# Mutating a minibinder against an acyl-CoA thioesterase

The target surface in this study was a patch of β-strands, bordered by loops and helices, on an acyl-CoA thioesterase from an unclassified member of the Bacteroidota. A 94-residue minibinder covered it mainly with its first helix and first strand. All structures and binding effects described here were computed, and none was measured.

Target sequence, possibly one domain of the full protein: MEFKKELEDFTHIIKIPIRYNDMDTFGHVNNKAYLSYLEEARIDFHKKVFNWNGKLDFNAVVAKIEINYLKPVFYGDTLYAYTRLSNIGNKSFEITTVFVVEKTDSKLIKVSDSKVVLVTIDLKTGKTAIISETEREKLEPLLNSKS

Starting binder: QLSRSIRRLYRRMMRARRAVASELGVPLEDIEVESFFPLPLKGGEPEVELDIKLAGKTIVFEAKEMKKILKKYRAERKASGEESEEEEEEEEEQ

A model of the two together, with the target as the first chain:
Amino acid sequence: MEFKKELEDFTHIIKIPIRYNDMDTFGHVNNKAYLSYLEEARIDFHKKVFNWNGKLDFNAVVAKIEINYLKPVFYGDTLYAYTRLSNIGNKSFEITTVFVVEKTDSKLIKVSDSKVVLVTIDLKTGKTAIISETEREKLEPLLNSKS
Amino acid sequence: QLSRSIRRLYRRMMRARRAVASELGVPLEDIEVESFFPLPLKGGEPEVELDIKLAGKTIVFEAKEMKKILKKYRAERKASGEESEEEEEEEEEQ
Repeated sequence: MEFKKELEDFTHIIKIPIRYNDMDTFGHVNNKAYLSYLEEARIDFHKKVFNWNGKLDFNAVVAKIEINYLKPVFYGDTLYAYTRLSNIGNKSFEITTVFVVEKTDSKLIKVSDSKVVLVTIDLKTGKTAIISETEREKLEPLLNSKS
Repeated sequence: QLSRSIRRLYRRMMRARRAVASELGVPLEDIEVESFFPLPLKGGEPEVELDIKLAGKTIVFEAKEMKKILKKYRAERKASGEESEEEEEEEEEQ
């Protein structure tokens, strides 16, 4: 059994700015804060992959989010989100995001993983749309990339 | 357990951070990585984009600039005799 596909698939890292308001009463990052972290990760992914400028003309909507919470994260932790494209359909694509805390000796601890399914929409009609050839050409290399 | 892809990408990000610190002439700890994105390989030297925070400002290093910085950094380390196992690993993966 080889996990070579998994090893070659992650292509995108962002630092997650943990805010004091993200804490729950136990001093851990609240589970709901991860939705904001996932939004930051997919905005930057979209920006880098599609050269998107951040305006409200984003042509995909979130259809499904799946999150596993593996270990607590504390205020002051150095948190990164590692993102890869994990699937492409006709009208949708899936990104996988793994959250990793970096400790002081460069020790990396997986603290959460997630999958987000995005569905492409036609901005003029609001209806679902097939991923355009231009968009597909930008996405498909990410499935086969080495990181 | 953390995948090899994530560990490799982390090492590449940290190498890019070190290269930028060297290029800018600032201590490594002054550079905070905000985003790291290796572009898909097309049978050549890998290209990356790096966004950093330095002195409260975001600085974007696009693929062309990062390619020059990384090439210069690699050459400087070879000249000093400081070539590392990390650099050998990257050569094996190409």

Each variant was built on, and compared with, the best design up to that point, called the working design.

## The first helix

The first variant carried I6N. Binder I6, in the first helix, had nestled against target F10, Y82 and V98. When the binder took on this mutation, its predicted engagement with the target was severely impaired, and I6 was kept. The complex could no longer be modelled reliably, so no new contacts could be assigned. A polar amide was probably a poor substitute for a branched hydrocarbon among these greasy side chains.

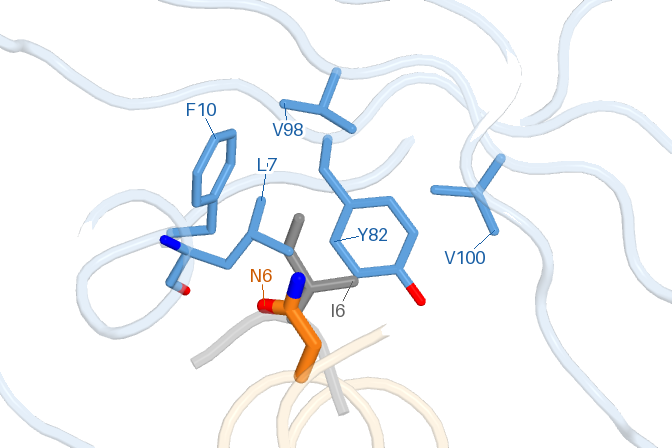
I6N near target F10, Y82 and V98, with the old side chain in gray, the new one in orange and target residues in blue. Here and below, any dashes link polar atoms that lie close in one sampled model; the text counts only contacts that most of the models share.

L9N made a similar exchange one helical turn along, where the leucine had rested on target F10, T11, I13 and Y82. Applied to this binder, it yielded tighter predicted binding and entered the working design. The asparagine formed hydrogen bonds with target D9 and the backbone of target F10. Those polar groups, which leucine could not satisfy, apparently more than repaid the lost packing.

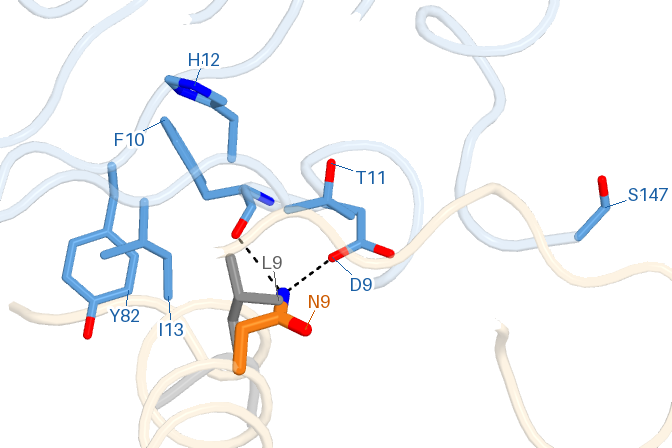
L9N beside target D9, F10, T11, I13 and Y82.

M13Y replaced a methionine, another turn along, that lay against target I13 and Y80. It seemed to leave predicted affinity much lower, and M13 stayed. No dependable arrangement of the complex emerged. A rigid ring may have been unable to fit where the slender, flexible methionine did.

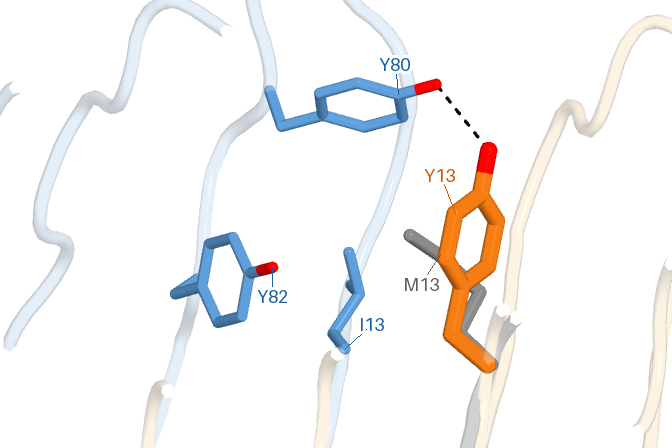
M13Y with target I13, Y80 and Y82.

N9Q lengthened by one methylene the binder asparagine that bonded to target D9 and the F10 backbone. Compared with the working design, it produced looser predicted binding and was dropped. Glutamine kept the backbone hydrogen bond but lost the one to D9. Taken with the leucine result, this suggested that the site needed an amide held at the proper distance.

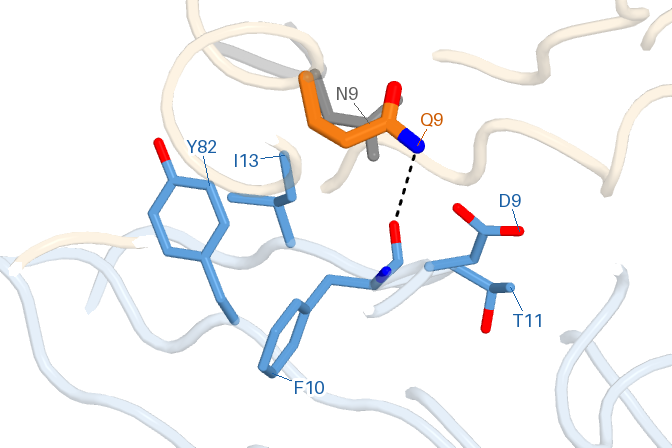
N9Q near target D9, F10 and T11.

## The first strand

E32N altered a binder glutamate that lay along target K15 and formed a salt bridge with it. With this mutation, the binder's predicted hold on the target was greatly weakened, so E32 remained. The asparagine only grazed K15. Being both shorter and neutral, it presumably lacked the reach and the charge to pair with the lysine.

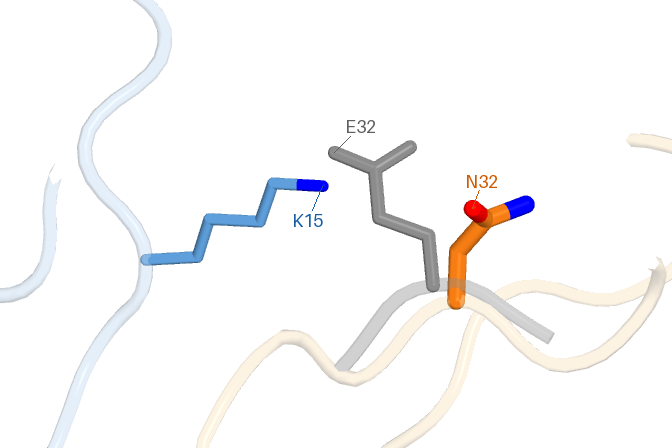
E32N opposite target K15.

P38A changed a proline further along the strand, which had leaned on target T11. It yielded a binder predicted to be tighter and joined L9N in the working design. Alanine still touched T11 and added a hydrogen bond between the main chains, although neighbouring binder F37 lost its contact with T11. Proline has no backbone NH to donate, so replacing it probably allowed the pairing of binder and target strands to extend.

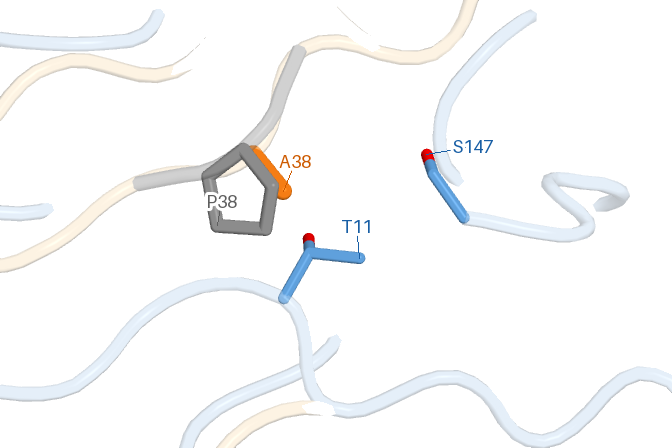
P38A alongside target T11.

## The helices and the chain end

Y10H shrank a tyrosine of the first helix that had hydrogen-bonded to target E102 and S106 and lain against them and L108. It appeared to leave predicted affinity where it was, and Y10 was retained. Histidine bonded to target Y82 and E102 and touched Y80, Y82 and L108. Elsewhere, binder M14 reached target Y80, while binder P40 left target P141. One polar ring seemed able to stand in for the other by trading partners.

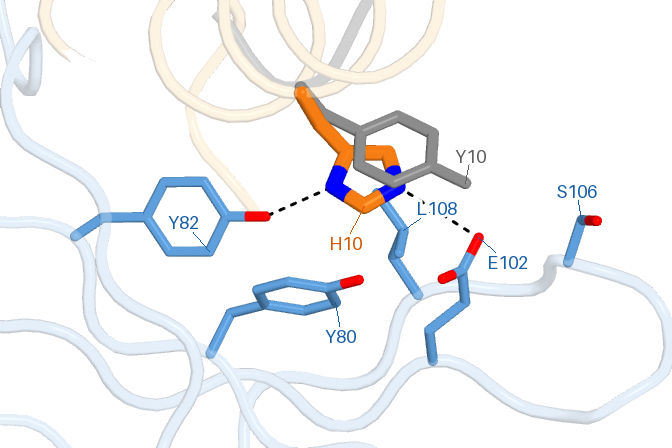
Y10H among target Y80, Y82, E102, S106 and L108.

E87Q neutralised a glutamate in the binder's third helix that had no lasting contact with the target. Against the working design it produced equivalent predicted binding and was not adopted. The glutamine also stayed clear of the target. Binder R8 gained a salt bridge with target E6, and binder F37 regained target T11, but neither shift brought an evident benefit.

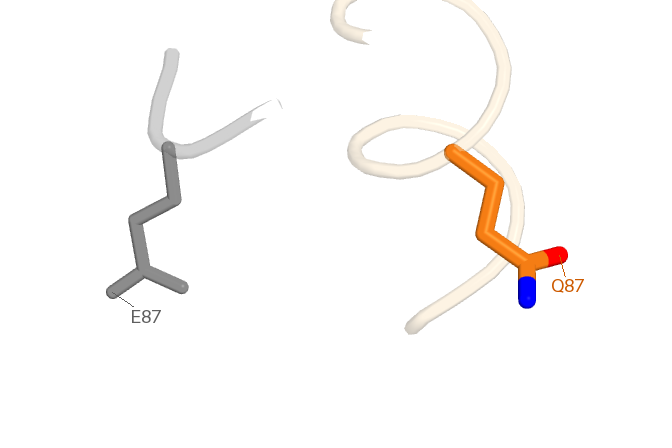
E87Q, with the old binder superimposed on the new pose and no target residue near enough to draw.

R7W put a large aromatic ring into the first helix, replacing an arginine with no regular target partner. Predicted engagement was preserved, and R7 stayed. The tryptophan settled against target L108, while binder F37 regained target T11 and binder P40 lost target P141. The added hydrophobic contact may have been too peripheral to matter.

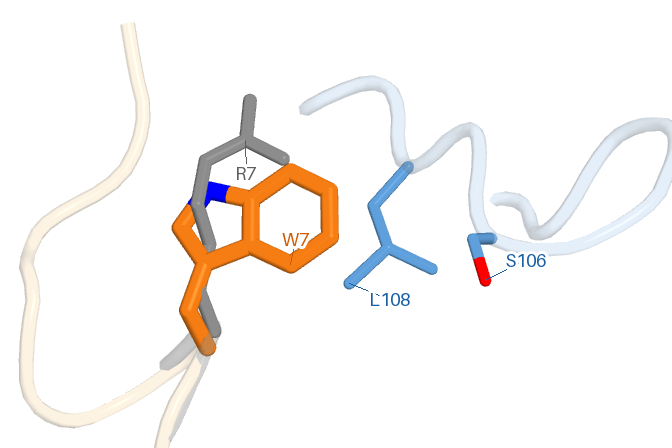
R7W near target S106 and L108.

Q94R added a positive side chain at the binder's C-terminus, where the glutamine had made no sustained contact. It yielded a binder predicted to match the working design and was set aside. The arginine found no steady partner either, as might be expected of a mobile chain end.

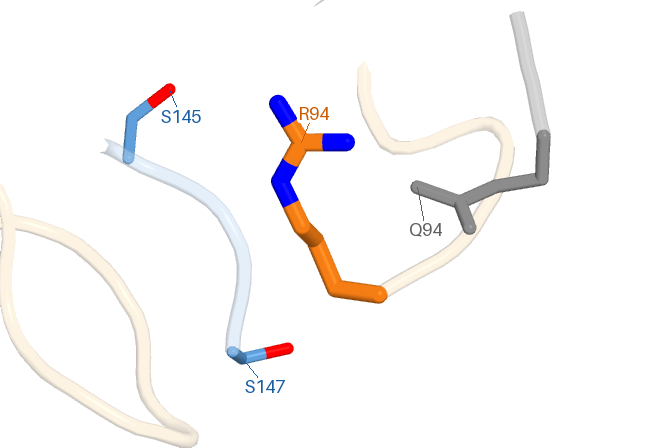
Q94R near target S145 and S147, with the old binder superimposed on the new pose.

## The paired strands and the periphery

F36M exchanged a phenylalanine in the binder's first strand that both rested on target I13 and hydrogen-bonded to it, backbone to backbone. Predicted affinity seemed unchanged, and F36 was kept. Methionine preserved the bond and the packing, which suggested that a sizeable hydrophobic side chain sufficed without an aromatic ring.

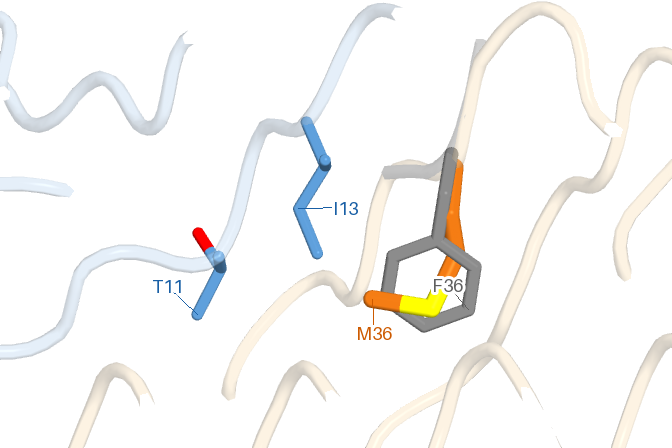
F36M with target T11 and I13.

V33Y enlarged a valine of the same strand that had only brushed target K15. Relative to the working design, it produced weaker predicted binding and was discarded. The tyrosine bonded to the backbone of target I13 and met target Y80, and binder F37 regained target T11. However, binder E32 lost its packing and salt bridge with K15. As with E32N, the loss of that pairing was a plausible cause, here outweighing the new contacts.

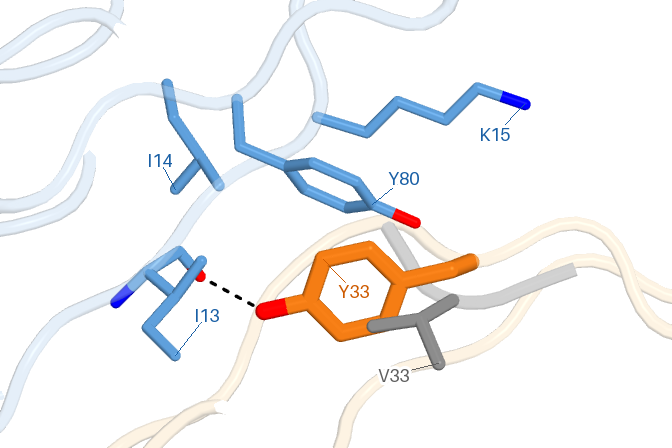
V33Y near target I13, I14, K15 and Y80.

E93D shortened a glutamate in the third helix that had no persistent target contact. The binder's predicted engagement held steady, and the mutation was not kept. Aspartate carried the same charge and likewise found no partner, so there was probably little for the target to sense.

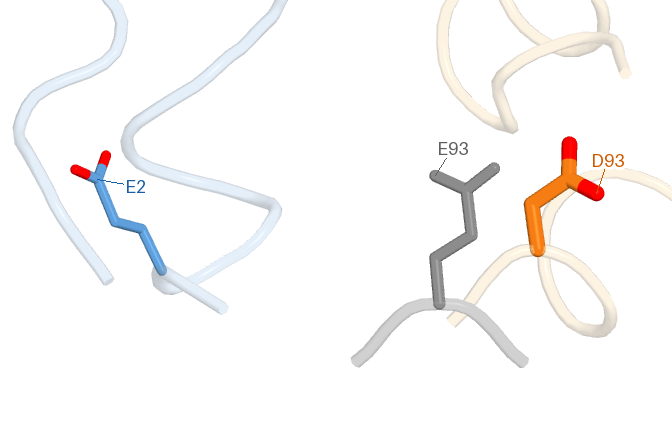
E93D in the vicinity of target E2.

E34L replaced an acidic side chain with a hydrophobic one in the first strand, where the glutamate's backbone had hydrogen-bonded to that of target K15. It yielded a tighter binder in the prediction and joined L9N and P38A in the working design. Leucine made the same backbone bond and nothing new, so the contacts did not explain the gain. It may have steadied the binder's own strand, since leucine generally suits β-structure better than glutamate.

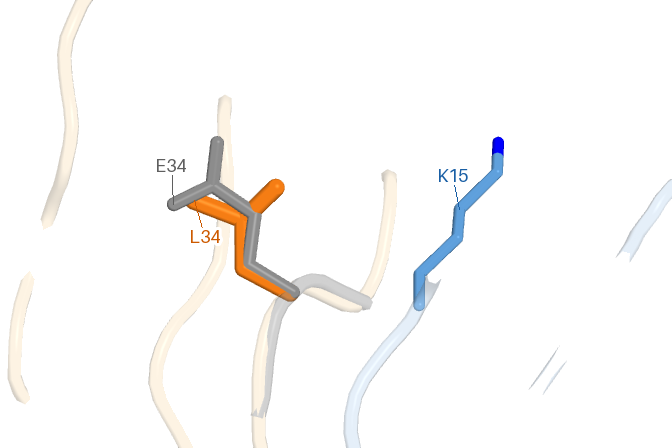
E34L next to target K15.

E47D trimmed a glutamate in a binder loop that made no steady contact with the target. It appeared to leave predicted affinity as before, and E47 remained. The aspartate was equally uninvolved. Binder N9, which by then also leaned on target F10, lost that packing at no apparent cost.

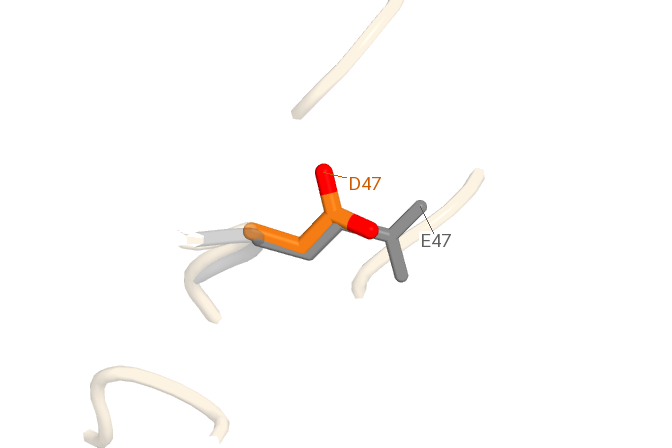
E47D, with no target residue close enough to show.

L41Q made a loop residue polar, at a position where the leucine had not consistently touched the target. Compared with the working design, it produced similar predicted binding and was passed over. Glutamine made no lasting contact either, suggesting that the nearby target surface was indifferent to this side chain.

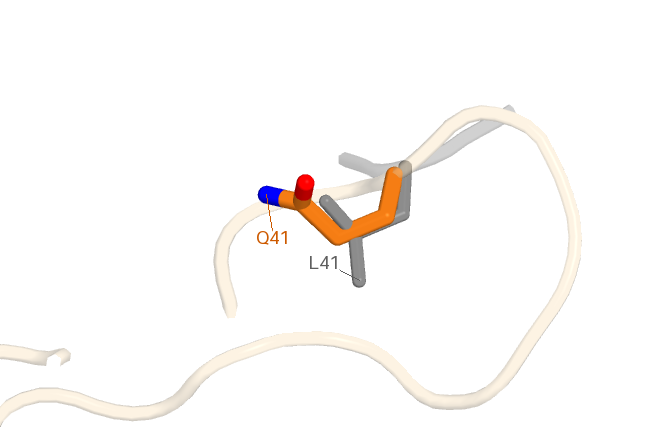
L41Q, with no target residue within drawing range.

E90A removed an acidic group from the third helix, again at a position without a stable target partner. Predicted engagement was maintained, and E90 stayed. Alanine added no contact, and binder N9 again lost its packing on target F10. That packing therefore seemed less important than the asparagine's hydrogen bonds.

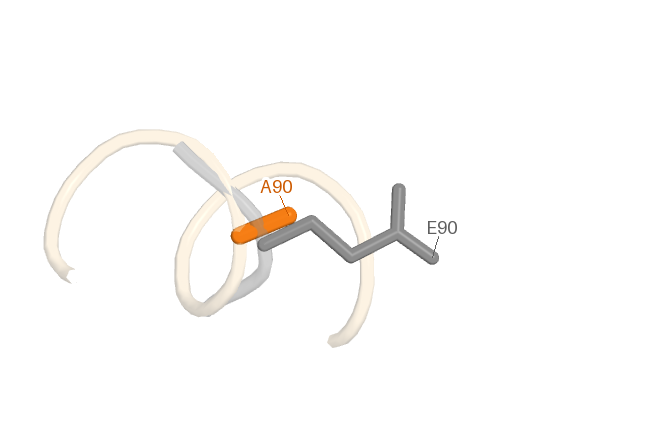
E90A, with no target residue near enough to appear.

## The interface as a whole

The best design was L9N+P38A+E34L. It was predicted to bind far better than the starting binder, and its interface was modelled with confidence.

Final binder: QLSRSIRRNYRRMMRARRAVASELGVPLEDIEVLSFFALPLKGGEPEVELDIKLAGKTIVFEAKEMKKILKKYRAERKASGEESEEEEEEEEEQ

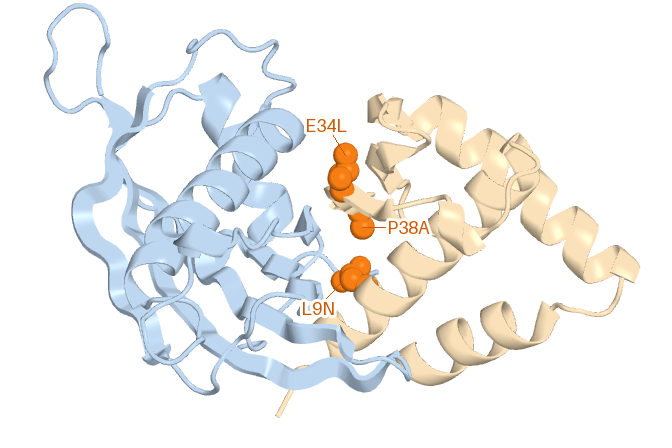
The whole final complex, with the target in pale blue, the binder in pale orange and the side chains that differ from the start as orange spheres.

On the binder's first helix, the predictions favored hydrophobic isoleucine at position 6, facing target F10, Y82 and V98, and flexible methionine at 13, against target I13 and Y80. Between them, position 9 did best with asparagine, which reached target D9 and the F10 backbone. Position 10 accepted either tyrosine or histidine as a hydrogen-bonding ring beside target E102.

On the first strand, they favored backbone pairing from binder positions 34, 36 and 38 to target K15, I13 and T11. Leucine was preferred at 34, phenylalanine or methionine served at 36, and alanine supplied a backbone NH at 38. Glutamate at 32 secured the salt bridge to target K15. Further contacts, whose importance was not tested, included binder L2 with target V100, L108 and K110, and binder S35 with target D44 and K48.

The changes tried in the outlying loops and third helix offered no predicted gain. The predictions argued for avoiding a small polar residue at binder position 6, a longer amide at 9, a bulky ring at 13 or 33, a short neutral side chain at 32, and a proline where the strand must donate a hydrogen bond to the target.